A minibinder against a Bacteroidota tissue inhibitor of metalloproteinase

The surface covered by this binder was made mostly of loops, with exposed phenylalanines lying among threonines and other polar or charged residues. It belonged to a tissue inhibitor of metalloproteinase from Bacteroidota, possibly a single domain of that protein, and the 82-residue binder laid two helices across it. All structures and outcomes here were computed, and experiments might show different effects on binding.

Target sequence: MKTTITTLILLLTISIKSLACECPEYELKELDNESYEWSDLVVIGNVIKTGTNYQIEVTETLKGKIETEIIYGTITTEDGVFDGSSFFPDNKGEYLFYLKRTMKNEKAFYLYSQCLGTRPLNLESYPIPLRTDKSKPELIAETESWIDELRKRKK

Starting binder: GLTPQEKLAEQLLRFMQGYFERMYPQLLAAKGKERKELKEQIIENLKEAIELARKNFPENPKRMARAEKMYQEDMEALKKVQ

This is the structural model for those sequences.
């Protein structure tokens, strides 16, 4: 039990460093700008199912358009191969999503990159999922300000 | 260095390991119905991940053995959570 817990902590640290070495490093504002430009769709959405075929109930669209209130995530390419930069959300709840659209059998699916700015909006409850120099209070405040900016752009 | 296929296998192993490392403490902190639902969710997601590994890396038996061992250890730990 103790050995397993210690090993998990060390491996988590190693995993974070390994992923960070493959991702560009940005300041938070630059990260969000790059994420916005990369995305086909930027939404505030409620994750109602996690896993490799996660589901998002969209509550607000900040960039792009959706045809349905529920959209489907994926972590694989259209050939069904694991995309090494993609994740699924760990937890249900509301997120700021930066999504790329992909087609599988003529159906739209969406993926996000672990290297970009997708994050839960309940940051008080979860570890910071981003490579950022910001403290958690700073990240929360800047995320709120950024969402307000995106709302203005939409208008 | 590693071939592209070997890099993807390592990335998937790290993904599976990281997922469990992040979710197991949350499971232990959860209570009642929420714990039961989270446990079922984690089990389903790990099954999906190992199936993805089996599909994508059949030509890498040593890494598949590591994935299978990790999966079995994670499932055994989850069975102990009530």
């Amino acid at each position: 039990m103790k050995t397993t817990i210690t090993t998990l902590i060390l491996l988590l640290t190693i995993s974070i460093k390994s992923l960070a070495c493959e991702c560009p490093e940005y300041e938070l504002k630059e990260l969000d700008n790059e994420s916005y430009e990369w995305s086909d769709l930027v939404v505030i959405g409620n994750v109602i199912k996690t896993g490799t075929n996660y589901q998002i109930e969209v509550t607000e669209t900040l960039k792009g358009k959706i045809e349905t209130e529920i959209i489907y995530g994926t972590i694989t390419t259209e050939d069904g191969v694991f995309d090494g930069s993609s994740f699924f959300p760990d937890n249900k709840g509301e997120y700021l999503f930066y999504l790329k659209r992909t087609m599988k059998n003529e159906k739209a699916f969406y993926l996000y990159s672990q290297c970009l700015g997708t994050r839960p909006l309940n940051l008080e409850s979860y570890p910071i999922p981003l490579r950022t120099d910001k403290s958690k209070p700073e990240l929360i405040a800047e995320t709120e300000s950024w969402i307000d900016e995106l709302r203005k752009r939409k208008k | 260095g590693l071939t592209p296929q070997e890099k993807l296998a390592e990335q998937l192993l790290r993904f599976m390991q990281g997922y469990f490392e992040r979710m197991y403490p949350q499971l232990l902190a959860a209570k009642g119905k929420e714990r039961k639902e989270l446990k079922e969710q984690i089990i389903e997601n790990l099954k999906e991940a190992i199936e993805l590994a089996r599909k994508n890396f059949p030509e890498n038996p040593k890494r598949m053995a590591r994935a299978e061992k990790m999966y079995q250890e994670d499932m055994e730990a989850l069975k102990k959570v009530q």

At the outset, the binder's first helix ran over target Phe82, Phe87 and Phe88 toward Asp90 and Asn91, while the second reached Thr50, Thr52 and Thr76. Each variant carried one mutation and was compared with the best design so far.

1. Binder glutamate 48, which hydrogen-bonded to target Thr52, including its backbone, was mutated to arginine. Predicted binding was greatly reduced, and no reliable placement of the binder emerged. Arginine's side chain donates hydrogen bonds where glutamate's accepts them, so it probably could not serve the same partner.

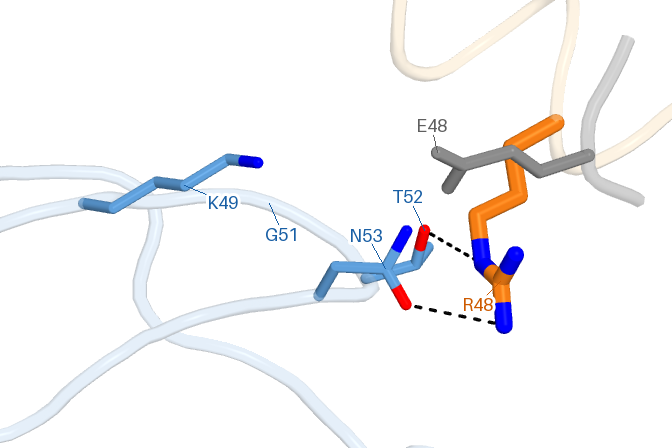
Glutamate 48 (gray) to arginine (orange), with target Lys49, Gly51, Thr52 and Asn53 in blue. The close-ups each come from a single predicted structure, whose polar contacts are dashed; some don't hold up in repeat predictions, and the text doesn't count them.

2. Tyrosine 19 of the binder's first helix lay against target Phe88 and Asp90 and was changed to lysine. Predicted binding fell sharply, leaving the arrangement of the complex uncertain. The broad ring seemed to supply a contact that a thin, charged chain could not replace, even with an aspartate nearby.

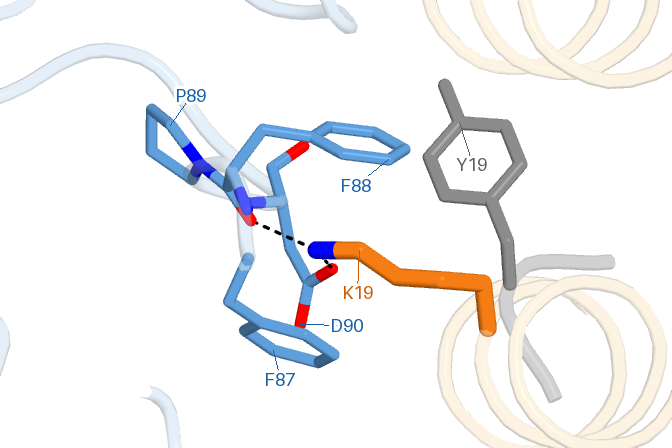
Tyrosine 19 to lysine, with target Phe87, Phe88, Pro89 and Asp90.

3. The mutation of asparagine 56 to phenylalanine altered a second-helix residue that only grazed target Gly80, Val81 and Phe82. A large reduction in predicted binding followed. The ring rested on Val81 and Phe82, and binder Glu44 gained a salt bridge to target Lys49, but binder Phe15 lost target Ile75. The added bulk may have disturbed the fit, though the contacts did not explain so large a loss.

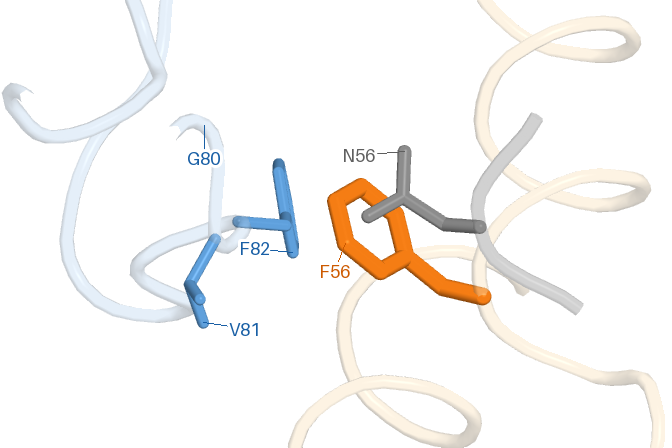
Asparagine 56 to phenylalanine, with target Gly80, Val81 and Phe82.

4. Binder glutamate 48, the hydrogen-bonding partner of target Thr52, was next changed to threonine. Predicted binding was much reduced, and the binder could not be positioned with confidence. Threonine is polar but short and uncharged. Together with the arginine variant, this suggested that the site needed both the reach and the accepting oxygens of glutamate.

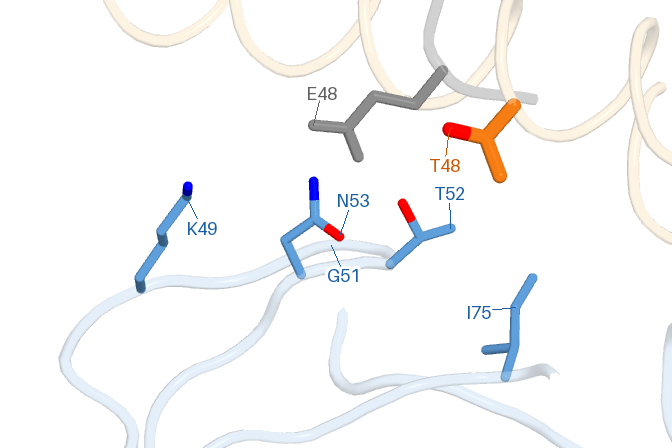
Glutamate 48 to threonine, with target Lys49, Gly51, Thr52, Asn53 and Ile75.

5. Glutamine 41 of the second helix leaned on target Thr50 and hydrogen-bonded to it; this variant substituted leucine. The predicted loss of binding was large, with no dependable model of the complex. Leucine offers similar bulk but no side-chain hydrogen bond, implying that the polar contact mattered.

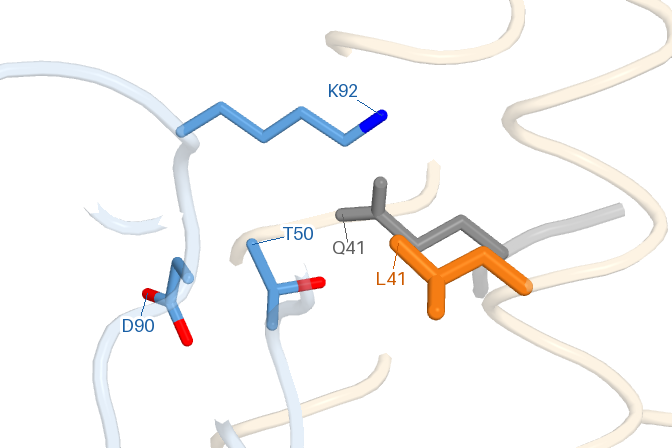
Glutamine 41 to leucine, with target Thr50, Asp90 and Lys92.

6. Binder glutamine 11, in faint contact with target Glu22, Phe82 and Gly84, became methionine. Predicted binding was reduced. The methionine settled against target Ile75 and Phe82, but the binder shifted: its Phe15 left Phe82, and its Glu48 lost a hydrogen bond to target Thr52. The new hydrophobic contact apparently came at the expense of existing ones.

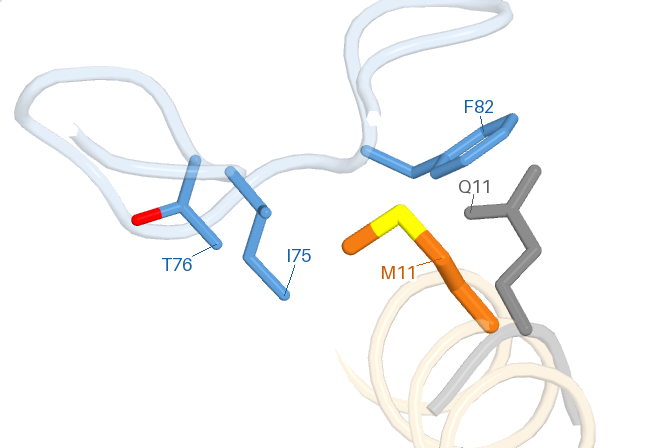
Glutamine 11 to methionine, with target Ile75, Thr76 and Phe82 and the old binder superposed on the new pose.

7. Glutamate 44 on the second helix just brushed target Lys49 and was mutated to lysine. Predicted binding improved, and this became the best design so far. The lysine made only light contact with target Thr50, while binder Phe15 lost touch with target Ile75 and Phe82. These changes did not explain the gain, although later models showed binder Lys44 hydrogen-bonded to the Thr50 backbone, which may have contributed.

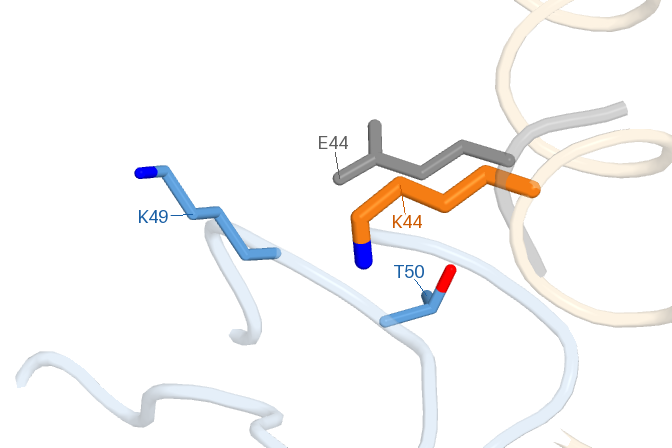
Glutamate 44 to lysine, with target Lys49 and Thr50.

8. In the design now carrying Lys44, lysine 55 hydrogen-bonded to the backbone of target Gly80. It was changed to threonine, and predicted binding dropped steeply. The threonine kept no consistent contact, the binder moved, and its Leu52 came away from target Thr76. The long lysine had probably tethered this end of the helix to a loop beyond threonine's reach.

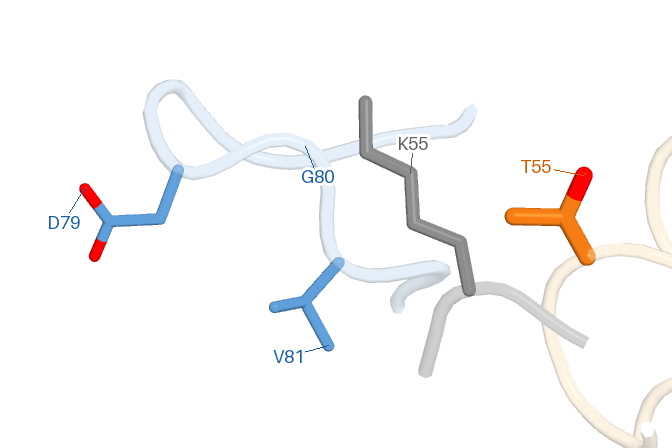
Lysine 55 to threonine, with target Asp79, Gly80 and Val81.

9. Binder leucine 12, which rested on target Phe82, was exchanged for isoleucine. The variant showed reduced predicted binding. The isoleucine met target Phe87 instead, and the binder shifted. Its Lys7 and Leu8 reached target Val81, and its Gln11 traded target Gly84 for a hydrogen bond to the Ile75 backbone, while its Tyr19 lost target Phe88 and its Gln26 lost target Asn91. Branching closer to the backbone seemed enough to reseat the helix.

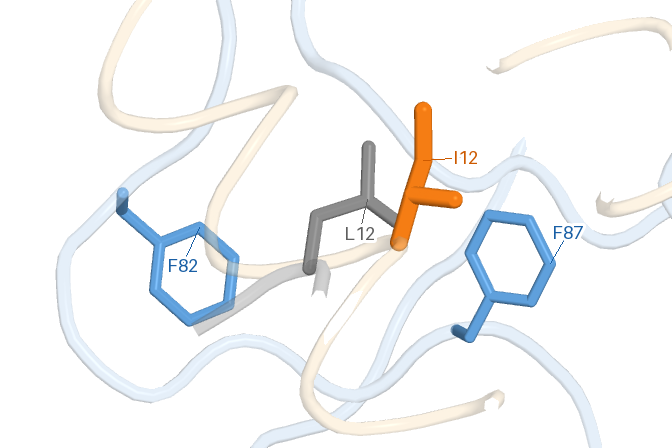
Leucine 12 to isoleucine, with target Phe82 and Phe87.

10. Alanine 49 of the second helix had no lasting contact with the target and was enlarged to leucine. The mutation improved predicted binding and joined Lys44 in the best design so far. The leucine reached target Phe88 with no contacts lost elsewhere, probably filling space beside the ring that alanine had left open.

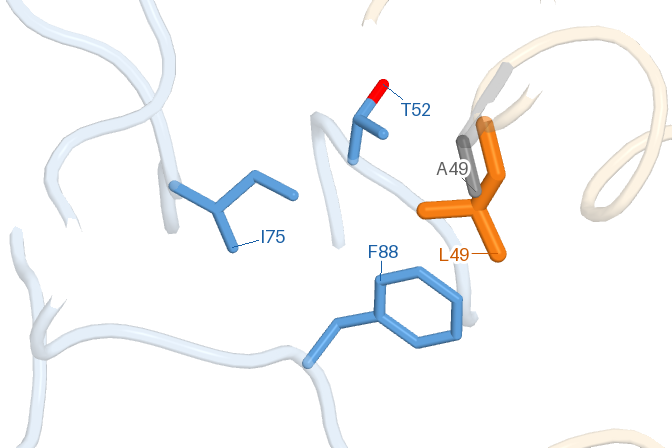
Alanine 49 to leucine, with target Thr52, Ile75 and Phe88.

11. Binder leucine 8 skimmed target Phe82, Asp83 and Gly84 before being shortened to valine. Predicted binding was essentially unchanged, and leucine stayed. The valine lay against Phe82 and Gly84, and binder Arg14 formed a salt bridge with target Glu22. Position 8 appeared to be peripheral, and the extra contacts brought no evident benefit.

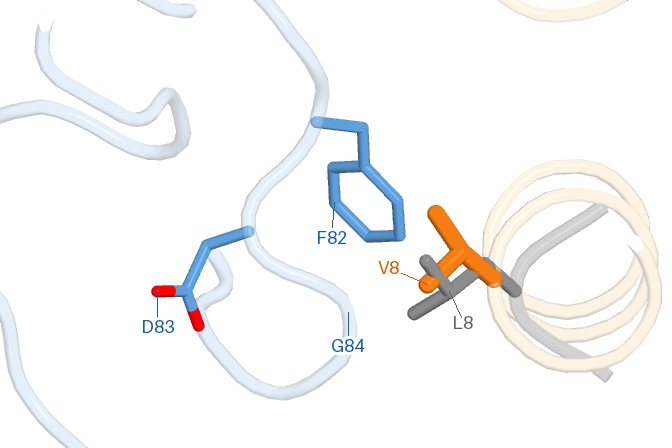
Leucine 8 to valine, with target Phe82, Asp83 and Gly84.

12. The binder's new leucine 49, in contact with target Phe88, was mutated to phenylalanine. This reduced predicted binding. The ring touched target Thr52 as well as Phe88, and binder Phe15 regained target Phe82. The contacts alone did not account for the loss, but a space that suited leucine may have been awkward for a larger, rigid ring.

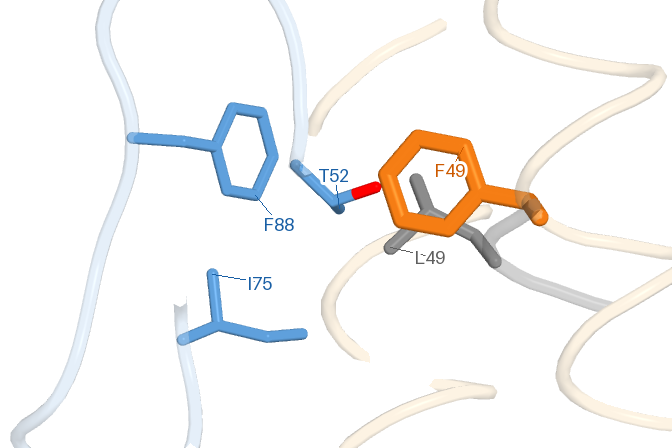
Leucine 49 to phenylalanine, with target Thr52, Ile75 and Phe88.

13. Phenylalanine 15 of the first helix, by then resting on target Phe87 and Phe88, was replaced with glutamine. Predicted binding was improved, and the mutation was carried forward with Lys44 and Leu49. The glutamine still touched Phe87 and added a hydrogen bond to target Gln114. The binder shifted, bringing its Tyr19 and Leu49 onto Phe87 and its Arg14 into a salt bridge with target Glu22. The slimmer side chain probably let its neighbors approach the ring while finding a polar partner of its own.

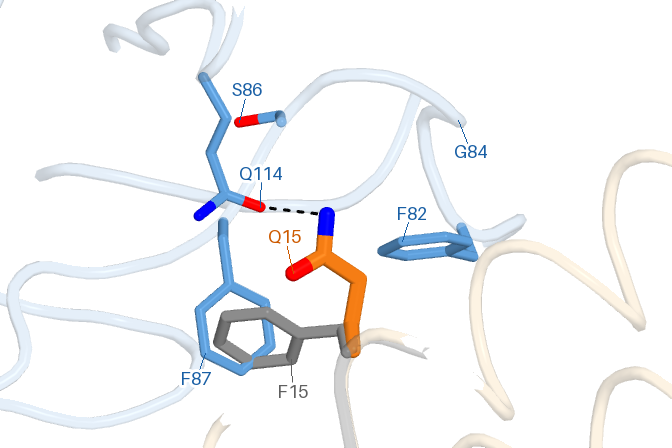
Phenylalanine 15 to glutamine, with target Phe82, Gly84, Ser86, Phe87 and Gln114 and the old binder superposed on the new pose.

14. Binder arginine 22 lay along target Asp90 and formed a salt bridge with it. On its mutation to alanine, predicted binding was severely reduced, and the binder's position became uncertain. Alanine removed both the charge and the long chain, so the pairing with Asp90 was likely an anchor.

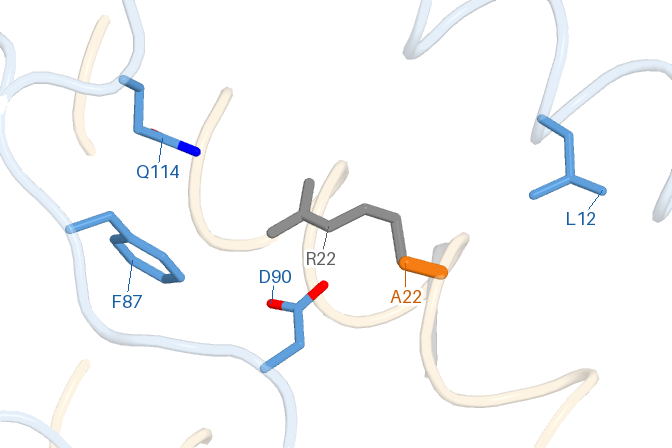
Arginine 22 to alanine, with target Leu12, Phe87, Asp90 and Gln114 and the variant superposed on the earlier design's pose.

15. Leucine 52 of the second helix, seated among target Ile75, Thr76 and Phe82, was changed to methionine. There was no appreciable change in predicted binding, so leucine was retained. Methionine kept those contacts and also reached target Thr52, suggesting that either nonpolar chain covered this patch adequately.

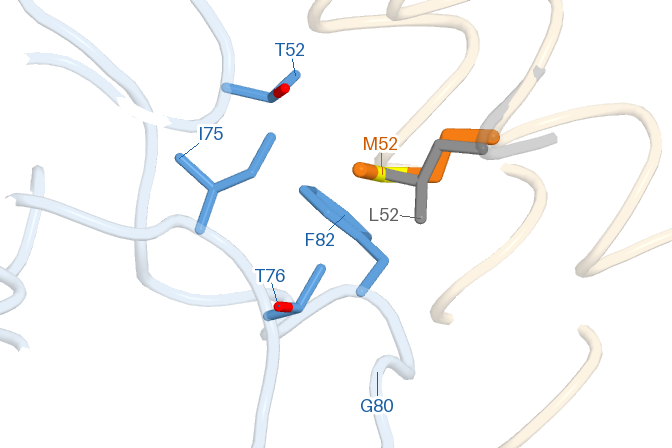
Leucine 52 to methionine, with target Thr52, Ile75, Thr76, Gly80 and Phe82.

16. Binder methionine 23, which touched target Asp90, became isoleucine. Predicted binding stayed about the same, and the mutation was not kept. Isoleucine preserved the contact, so the exact shape here seemed to matter little. Binder Gln41 no longer leaned on target Thr50, and binder Lys44 lost its hydrogen bond to that residue's backbone, both without evident cost.

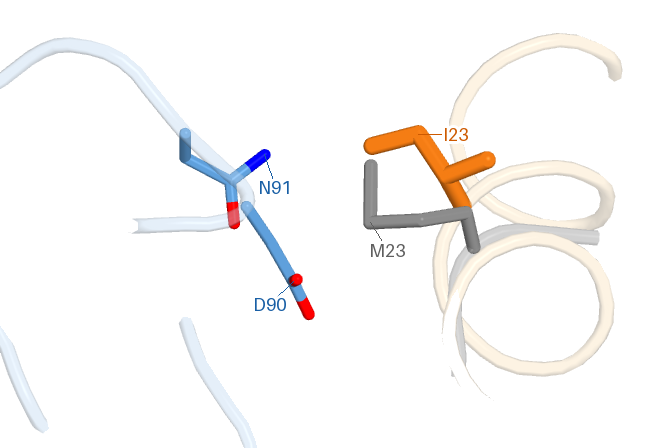
Methionine 23 to isoleucine, with target Asp90 and Asn91.

17. Binder leucine 49, now against both Phe87 and Phe88 of the target, was mutated to tyrosine. The result was reduced predicted binding. Tyrosine held only Phe88, and binder Tyr19 also lost Phe87. Binder Gln15 gave up target Gln114 for contact with Phe82 and a hydrogen bond to the Ser86 backbone. As with phenylalanine, an aromatic ring at position 49 seemed too bulky for the space.

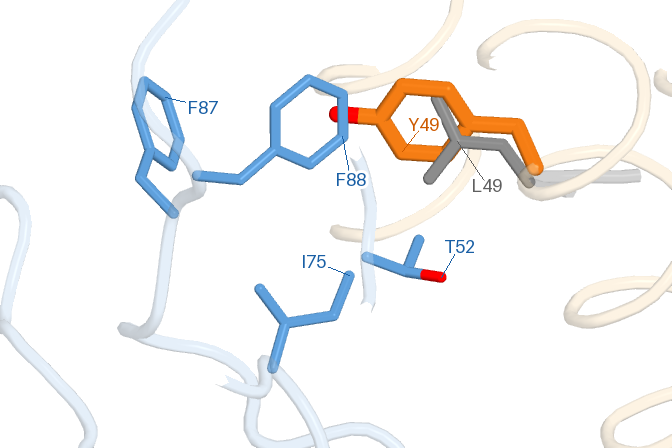
Leucine 49 to tyrosine, with target Thr52, Ile75, Phe87 and Phe88.

18. Binder leucine 8, by this stage lying on target Phe82, was changed to phenylalanine. Predicted binding held roughly level, and leucine remained. The ring rested on target Gly84 instead. Like the valine variant, this pointed to an edge position with room for nonpolar side chains of different sizes.

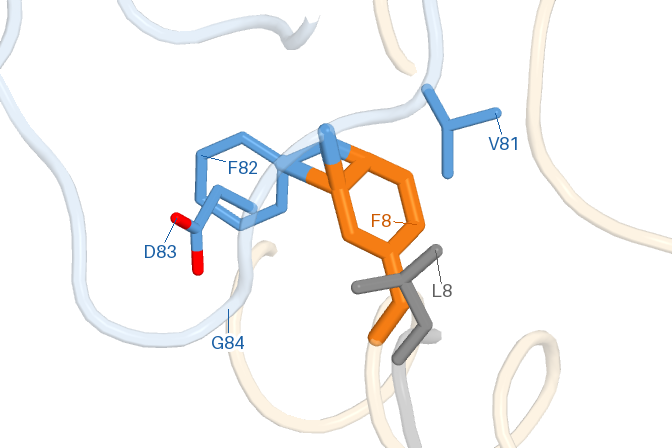
Leucine 8 to phenylalanine, with target Val81, Phe82, Asp83 and Gly84.

The best design overall was variant 13, which combined glutamate 44 to lysine, alanine 49 to leucine and phenylalanine 15 to glutamine. Its predicted binding was greatly improved over the start, and its interface was modelled with confidence.

Final binder: GLTPQEKLAEQLLRQMQGYFERMYPQLLAAKGKERKELKEQIIKNLKELIELARKNFPENPKRMARAEKMYQEDMEALKKVQ

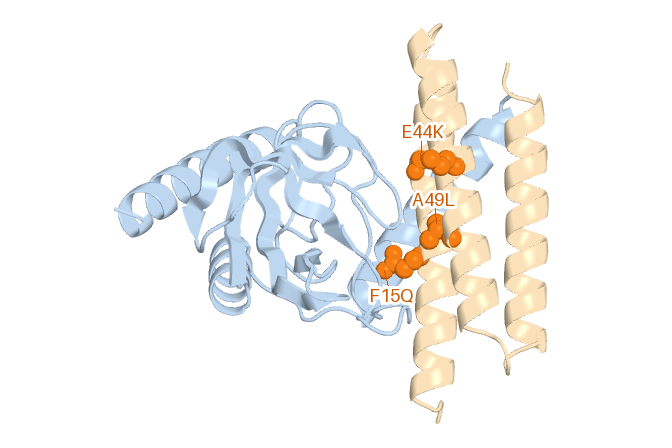
The final complex, with the target in pale blue, the binder in pale orange and the side chains that differ from the start as orange spheres.

On this target, the predictions favored a nonpolar center held in place by specific polar contacts. At the center, they favored binder Tyr19 against target Phe87, Phe88 and Asp90, Leu12 against Phe82, and a medium aliphatic side chain, leucine, at binder position 49 beside Phe87 and Phe88. Binder position 15 did better with a glutamine that reached target Gln114 than with a ring. Leucine or methionine served at binder position 52, and positions 8 and 23 tolerated the nonpolar alternatives tried.

Around that center, the predictions favored binder Arg22 paired with target Asp90, Gln41 hydrogen-bonded to Thr50, and Glu48 hydrogen-bonded to Thr52. They also preferred lysine to glutamate at binder position 44 and to threonine at 55, although the latter's bond to target Gly80 was not evident in the final model. They disfavored removing the polar anchors, placing lysine at 19 or isoleucine at 12, and introducing methionine at 11 or aromatic rings at 49 and 56, even where the larger side chain touched more of the target.